Substitutions in an antibody Fv designed against antitoxin HigA-2

The target was the bacterial antitoxin HigA-2: MKKTTLRQIEELCLPPRREFAPAEIKRIRTANNLSQAVFARYLCVGASTVQQWEQGHKKPAGAASRLLDVIDRKGLQALT

Starting Fv, numbered sequentially along VH and VL: VH: QVQLQESGPGLVKPSETLSLTCTVSGFSIKFGGWHWVRQAPGKGLEWLGVIYGNGDKDYNTPFTSRLTISVDTSKNQFSLKLSSVTAADTAVYYCAREIITYTDHWGQGTLVTVSS VL: EIVLTQSPDFQSVTPKEKVTITCRASQSVNTNLHWYQQKPDQSPKLLIKHASTLQSGIPSRFSGSGSGTDFTLTINSLEAEDAATYYCQQLASPEVTFGQGTKLEIK

Folding the sequences together gives this model.
């Protein structure tokens, strides 16, 4: 299978990567009744990373961005 | 079933404090976000603020000096106090639940009239 | 503050027609844009969440599209019960905002 065909299949099967505003990330965390430290553990990042996301100093990327989308759409239980 | 119900006085005198309570059933208030929204007669929706179960809150900027939103997780209730009211504060007041960054359940609303 | 501007403010429509309502955000809200229907003397009812996801129990004639700053609510084949006021809402910022509303009436 050629690279172009595989990319076409991936585009059909996966939703576009979602971007999150700092306030959205905080709402997802607080609505799930989680501290920044516990939220970071669910996302496999450092607590300072969550703090920087919520302050707008960094943006979620890679796997963390996908995990946030899953939590937001399907709830926290989808990760456990 | 998740249900939200506003309660409180329907009439408030000018310069006094408007006080409302939203009682939540079918869902624990320690999760989600808990919003107050109002609508003056014939006008659009105006967001007042939100509180989360941990006490975190955000207020609409024009209301920051007059508005207090609080949560009582033991009663599964959250409340609104708006001080120094005028006729401009006459509106239907709604409470609403935020889940997954949208508001999916609303109370039926309660009209509060500010009049002498 | 992120301002949401809806268009049109008012539209008189004929049953079975396609209706399009737009919402423009003053700053990007990514896909955090939700649509509500409000009938007279009722509370708002969620129709579309996250720009394009239909809420459970809402007829499939309703759809939403857009991202960033430009969003559209579409009613394919309007029915009489769709006469209402429609609002967009964003929760992408700490201050939540609503559009000014779009009132649909039946001709």
């Amino acid at each position: 299978m050629k690279k172009t065909t595989l990319r076409q299949i991936e585009e059909l099967c996966l939703p576009p990567r979602r971007e999150f505003a700092p306030a959205e990330i905080k709402r997802i965390r607080t609505a799930n009744n989680l501290s920044q430290a516990v939220f970071a553990r669910y996302l496999c990042v450092g607590a300072s990373t969550v703090q920087q996301w919520e302050q707008g100093h960094k943006k979620p990327a890679g796997a963390a961005s996908r995990l946030l989308d899953v939590i937001d759409r399907k709830g926290l239980q989808a990760l456990t | 079933q998740v249900q939200l119900q506003e309660s409180g006085p329907g009439l408030v005198k000018p310069s006094e404090t408007l006080s409302l309570t939203c009682t939540v059933s079918g869902f624990s208030i320690k999760f989600g976000g808990w919003h107050w929204v109002r609508q003056a007669p014939g006008k659009g929706l105006e967001w007042l603020g939100v509180i989360y179960g941990n006490g975190d809150k955000d207020y609409n900027t024009p209301f920051t000096s007059r508005l207090t939103i609080s949560v009582d997780t033991s009663k599964n209730q959250f409340s609104l106090k708006l001080s120094s009211v005028t006729a401009a504060d006459t509106a239907v007041y709604y409470c609403a639940r935020e889940i997954i960054t949208y508001t999916d359940h609303w109370g039926q609303g309660t009209l509060v009239t500010v009049s002498s | 503050e992120i301002v949401l501007t809806q268009s049109p403010d008012f539209q008189s429509v004929t049953p079975k027609e396609k209706v399009t309502i737009t919402c423009r955000a003053s700053q990007s809200v990514n896909t955090n844009l939700h649509w509500y229907q409000q009938k007279p003397d009722q509370s708002p009812k969620l129709l579309i969440k996250h720009a394009s996801t239909l809420q459970s129990g809402i007829p499939s004639r309703f759809s939403g599209s857009g991202s960033g700053t430009d969003f559209t609510l579409t009613i394919n084949s309007l029915e009489a019960e769709d006469a209402a006021t429609y609002y967009c809402q964003q929760l992408a910022s700490p201050e939540v905002t609503f559009g000014q509303g779009t009132k649909l009436e039946i001709k």

All structures and all gains, losses and unchanged outcomes were computed rather than measured.

Candidate 1. VH p.Glu98Gln was assessed, and the binder was predicted to far outperform the starting design. In CDR-H3, Glu98 had formed a salt bridge with target Arg27, whereas Gln98 only grazed target Arg27 and Ala31. VH Thr101, however, gained packing against target Ile28 and Asp72, suggesting that the neutral amide let the loop settle more favorably. This candidate became the parent sequence.

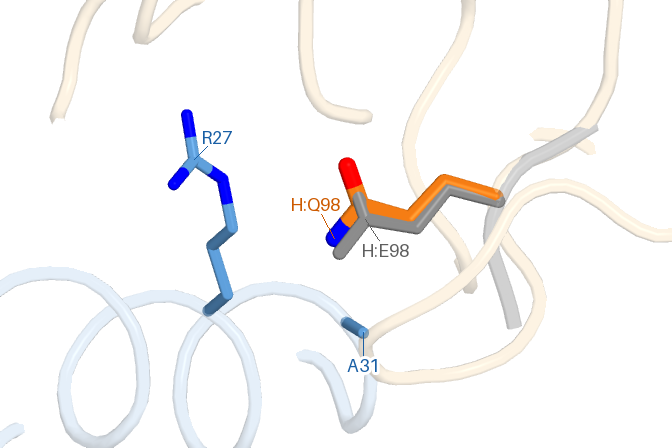
VH p.Glu98Gln, with the old side chain in gray, the new one in orange, and target Arg27 and Ala31 in blue. Each close-up shows one of several predicted models, with close polar atoms joined by dashes; the discussion ignores those that don't recur across predictions.

Candidate 2. The binder was changed by VL p.Asn30Tyr, and predicted binding was enhanced. Asn30 of CDR-L1 had rested against target Glu19 alone, while Tyr30 lay along target Glu19, Phe20 and Ala21. The broad aromatic ring probably helped by covering more of this loop. The substitution was carried forward.

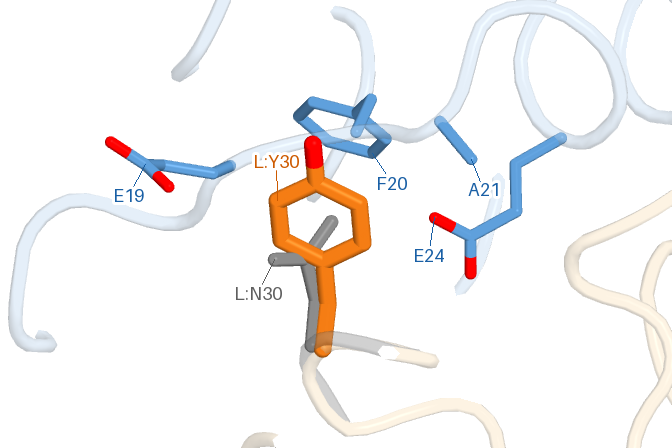
VL p.Asn30Tyr with target Glu19, Phe20, Ala21 and Glu24.

Candidate 3. The VH p.Lys57Thr substitution seemed to do nothing to modelled binding. Neither residue at this CDR-H2 position made lasting contact with the target, which probably explained why the charge was dispensable. The parent sequence was kept.

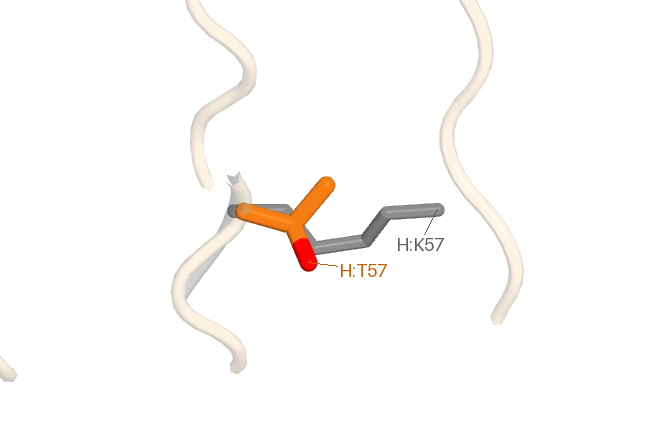
VH p.Lys57Thr, with no target residue near enough to be drawn.

Candidate 4. Given VH p.Asp56Val and VH p.Gln98Glu, predicted binding dropped. Glu98 restored the salt bridge with target Arg27, but VH Ile100 and Thr101 lost their packing against target Ile28, and Thr101 its hydrogen bond to target Asp72. VH position 56 stayed peripheral in CDR-H2. Although the substitutions were not separated, the result agreed with candidate 1 in favoring glutamine at VH 98. Neither was retained.

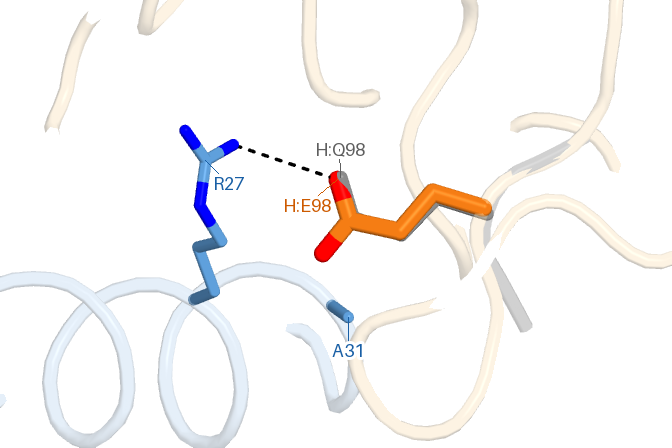
VH p.Gln98Glu with target Arg27 and Ala31.

Candidate 5. VH p.Phe31Arg and VL p.Asn32Arg were assessed together, and the binder was predicted to fall far below the parent sequence. In CDR-H1, Arg31 only brushed target Asn32 and Asn33, against which the phenyl ring had packed. VL Arg32 traded a hydrogen bond to target Glu24 for salt bridges with target Glu24 and Asp72, but approached the positive target Arg18. VL Tyr30 also lost contact with target Phe20, and VL His50 its hydrogen bond to target Asp72. Repulsion and disturbed neighbors may have outweighed the new ion pairs, and both substitutions were discarded.

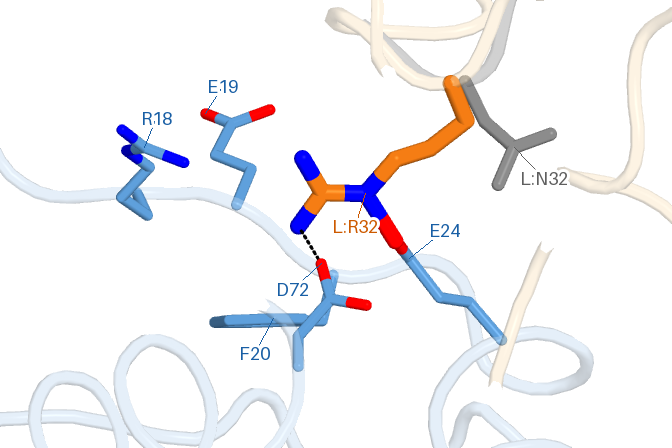
VL p.Asn32Arg with target Arg18, Glu24 and Asp72.

Candidate 6. The binder received VH p.Ile100Asn, with no net effect on computed binding. Ile100 of CDR-H3 had packed against target Ile28 and Asp72. Asn100 kept the latter contact and hydrogen-bonded to target Asn32 and the backbone of target Ile71 and Asp72. Polar bonds apparently offset the lost hydrophobic contact, and the parent sequence stood.

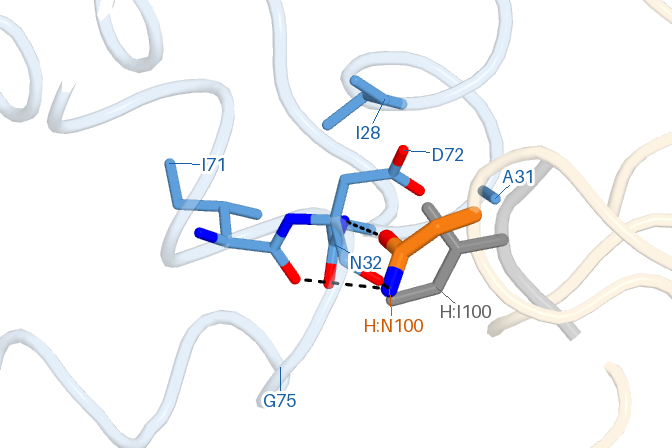
VH p.Ile100Asn with target Ile28, Asn32, Ile71 and Asp72.

Candidate 7. Combining VH p.Ile100Arg with VL p.Thr31Ile seemed to help predicted binding. Arg100 gave up target Ile28 but hydrogen-bonded to the backbone of target Ile71, Asp72 and Arg73 and packed against Asp72 and Gly75. Such helix ends expose carbonyls that suit a guanidinium group. In CDR-L1, Ile31 turned a glancing contact with target Arg18 into packing. VH Asp58 also gained a salt bridge with target Arg27, and VL His50 and Thr53 engaged target Arg73. Neither substitution could be credited alone, and both entered the parent sequence.

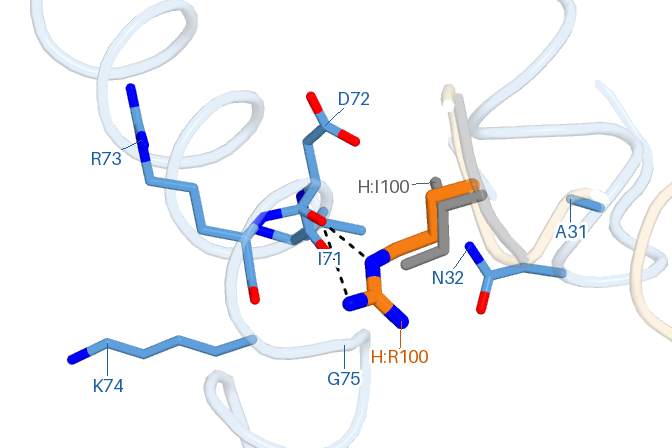
VH p.Ile100Arg with target Ile71, Asp72, Arg73 and Gly75.

Candidate 8. With VH p.Arg100Thr and VL p.Ile31Asp, modelled binding fell. The shorter Thr100 bonded only to target Asp72. Asp31 formed a salt bridge with target Arg18 but lay near the likewise negative target Glu24. The contacts just gained by VH Asp58 and VL His50 and Thr53 disappeared. Reduced reach, repulsion or both may have been responsible, and the pair was rejected.

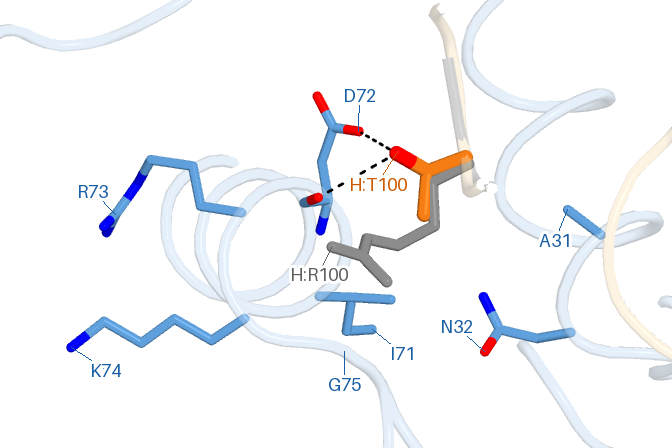
VH p.Arg100Thr with target Ile71, Asp72, Arg73 and Gly75.

Candidate 9. VL p.Val96Ile was assessed, and the binder was predicted to perform like the parent sequence. The larger CDR-L3 residue packed against target Arg27, which valine had scarcely reached, while VL Leu91 lost its own packing there. One contact apparently replaced another, and valine was kept.

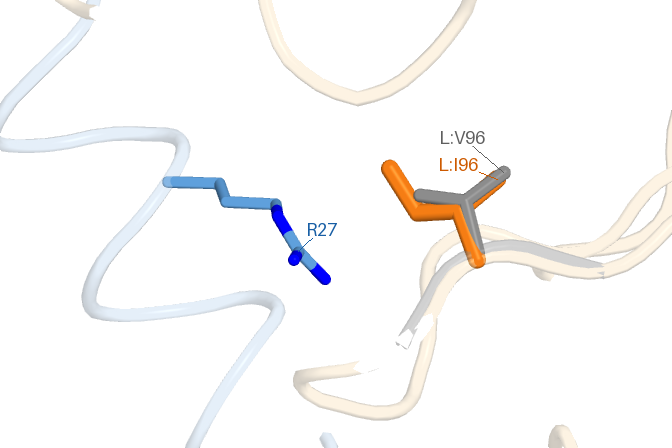
VL p.Val96Ile with target Arg27.

Candidate 10. The binder was changed by VH p.Gly32Ile, and predicted binding was severely impaired. This CDR-H1 residue kept its backbone hydrogen bond with target Ala31 and added packing there, but VH Phe31 lost its packing against target Asn32 and Asn33. A bulky, branched side chain probably fitted poorly where the two backbones met. Glycine was retained.

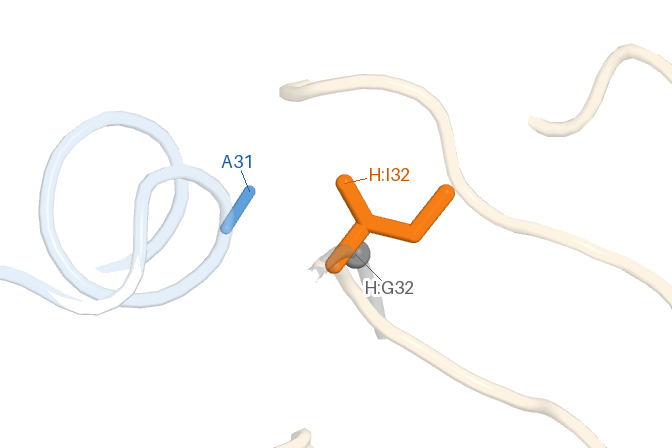
VH p.Gly32Ile with target Ala31.

Candidate 11. VH p.Arg100His with VL p.Ala92Tyr appeared to make no difference to computed binding. His100 kept the backbone bond to target Ile71 but not those to Asp72 and Arg73. In CDR-L3, Tyr92 packed against target Ala21 and Glu24, which alanine had only skimmed, while VL Tyr30 lost target Phe20 and Ala21. CDR-H2 gained some packing as well. Gains and losses may have cancelled, and neither substitution was adopted.

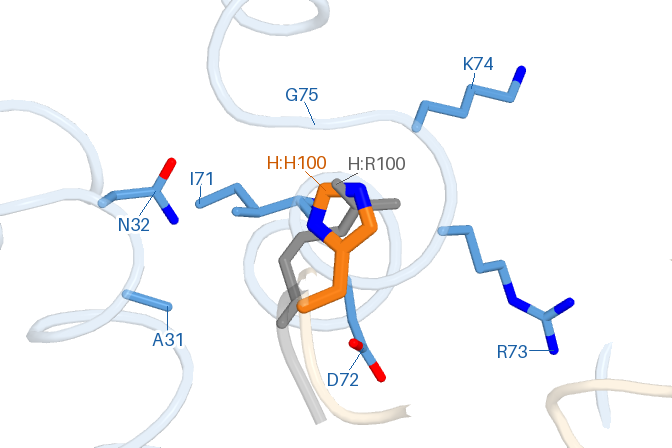
VH p.Arg100His with target Ile71, Asp72, Arg73 and Gly75.

Candidate 12. Given VL p.Pro94Ile, predicted binding stayed level. Either CDR-L3 residue packed against target Ala23 and bonded through its own backbone to target Arg27, so the proline ring seemed unnecessary. The salt bridge from VH Asp58 to target Arg27 was lost without evident cost. The parent sequence was unchanged.

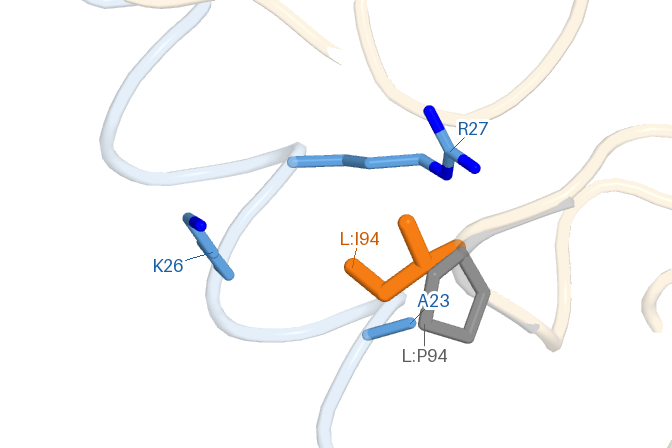
VL p.Pro94Ile with target Ala23, Lys26 and Arg27.

Candidate 13. VH p.Phe31Thr was assessed, and the binder matched the parent sequence in predicted binding. Threonine made only faint contact with target Asn32 and Asn33, where phenylalanine had packed. That packing thus appeared dispensable, making its loss an unlikely sole explanation for candidate 10. The substitution was not carried forward.

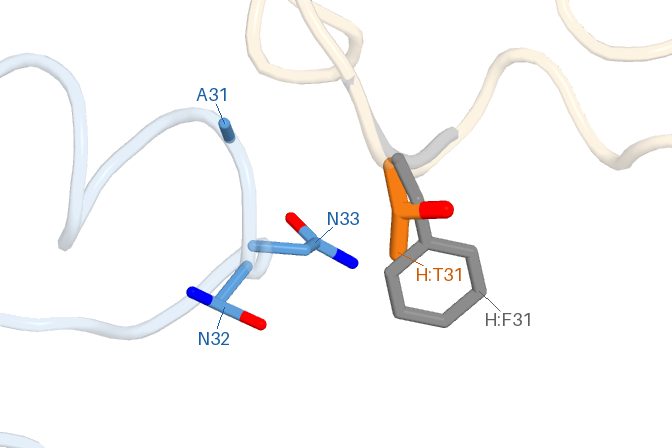
VH p.Phe31Thr with target Ala31, Asn32 and Asn33.

Candidate 14. The binder was altered by VH p.Asn54Ser, and no net change in modelled binding followed. Asn54 of CDR-H2 had lightly touched target Thr30 and Asn33, and serine grazed only the latter. Little seemed to depend on this edge position, and asparagine remained.

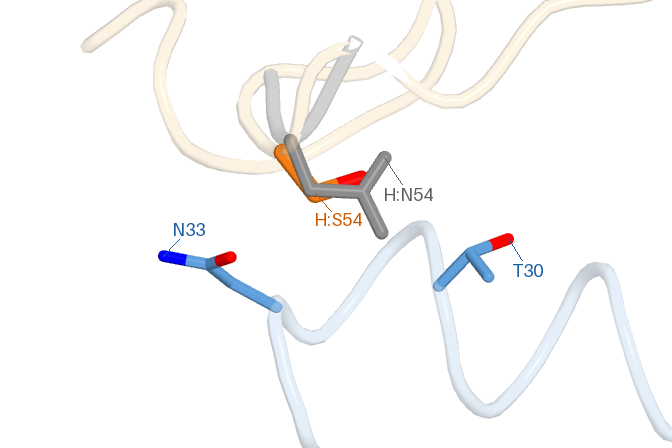
VH p.Asn54Ser with target Thr30 and Asn33.

Candidate 15. The VL p.Asn32Gly substitution seemed to leave predicted binding unaffected. Glycine gave up both the hydrogen bond and the packing with target Glu24, and the contacts did not explain why this was tolerated. The parent sequence was kept.

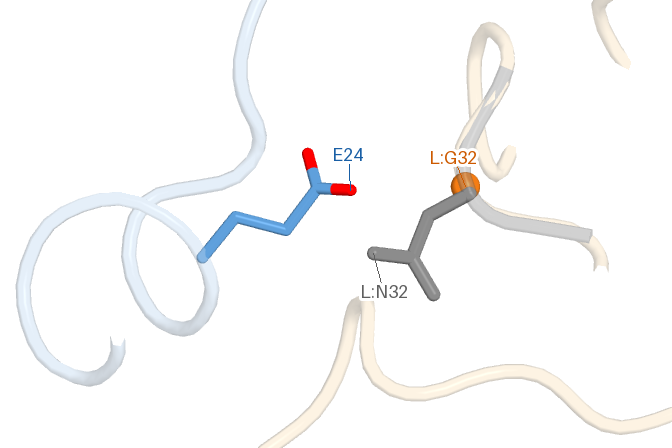
VL p.Asn32Gly with target Glu24.

Candidate 16. With VH p.Tyr52Trp and VL p.Asn32Asp, computed binding dropped sharply. In CDR-H2, Trp52 packed against target Arg27, Thr30 and Ala31 but lacked tyrosine's hydrogen bond to Arg27, and VH Asp58 lost its salt bridge. VL Asp32 replaced a hydrogen bond to target Glu24 with a close approach of like charges. Since glycine had been tolerated there, repulsion was a likelier cause than that missing bond, although tryptophan's share remained unresolved. Both were discarded.

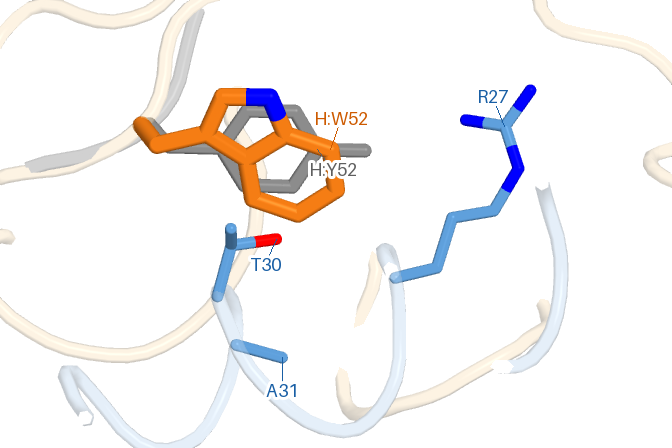
VH p.Tyr52Trp with target Arg27, Thr30 and Ala31.

Candidate 17. VH p.Gly32Ala and VL p.His50Trp were assessed, and the binder was predicted to perform about as well as the parent sequence. Ala32 preserved the backbone bond with target Ala31. In CDR-L2, Trp50 kept histidine's contacts with target Asp72 and Arg73 and added packing against Asp72. This may have balanced contacts lost by VH Phe31, Asp58 and Arg100. Neither substitution was adopted.

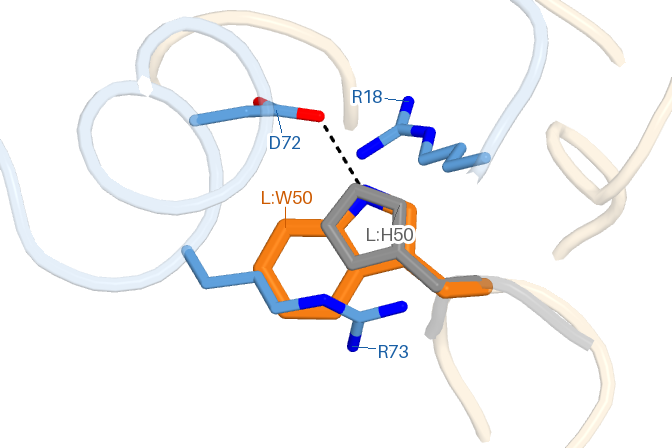
VL p.His50Trp with target Arg18, Asp72 and Arg73.

The best design overall was candidate 7, carrying VH p.Glu98Gln, VH p.Ile100Arg, VL p.Asn30Tyr and VL p.Thr31Ile. It was predicted to bind far better than the starting design, and its interface was modelled with confidence.

Final sequence: VH: QVQLQESGPGLVKPSETLSLTCTVSGFSIKFGGWHWVRQAPGKGLEWLGVIYGNGDKDYNTPFTSRLTISVDTSKNQFSLKLSSVTAADTAVYYCARQIRTYTDHWGQGTLVTVSS VL: EIVLTQSPDFQSVTPKEKVTITCRASQSVYINLHWYQQKPDQSPKLLIKHASTLQSGIPSRFSGSGSGTDFTLTINSLEAEDAATYYCQQLASPEVTFGQGTKLEIK

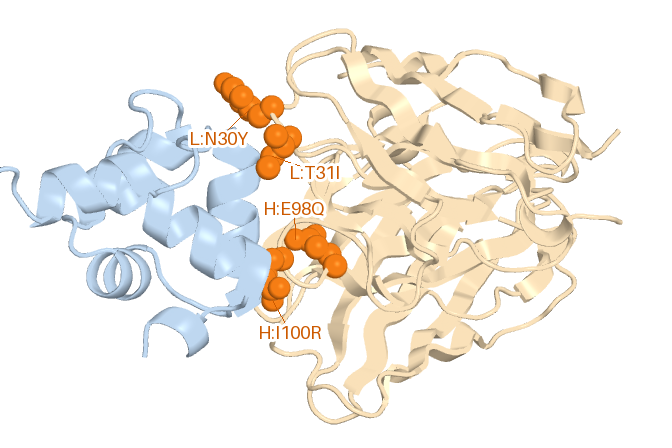
The whole final complex, with the target in pale blue, the binder in pale orange and the side chains that differ from the start as orange spheres.

The modelled interface centered on target Arg27, held by VH Tyr52, Asp58 and Gln98 and the backbone of VL Leu91, Ser93 and Pro94, and on the helix end around target Asp72 and Arg73, held by VH Arg100 and Thr101 and VL His50 and Thr53. The predictions favored a neutral amide over an acid at VH 98 and an aromatic ring at VL 30. They also favored a long hydrogen-bond donor at VH 100 paired with a hydrophobic residue at VL 31, and a small residue at VH 32. VH 31, 54 and 57 and VL 94 and 96 tolerated the single substitutions tried.

The predictions argued against branched bulk at VH 32 and, less certainly because the evidence came from paired substitutions, against either charge at VL 32, tryptophan at VH 52, and threonine at VH 100 with aspartate at VL 31. They did not favor salt bridges gained beside a like charge or at the expense of neighboring contacts.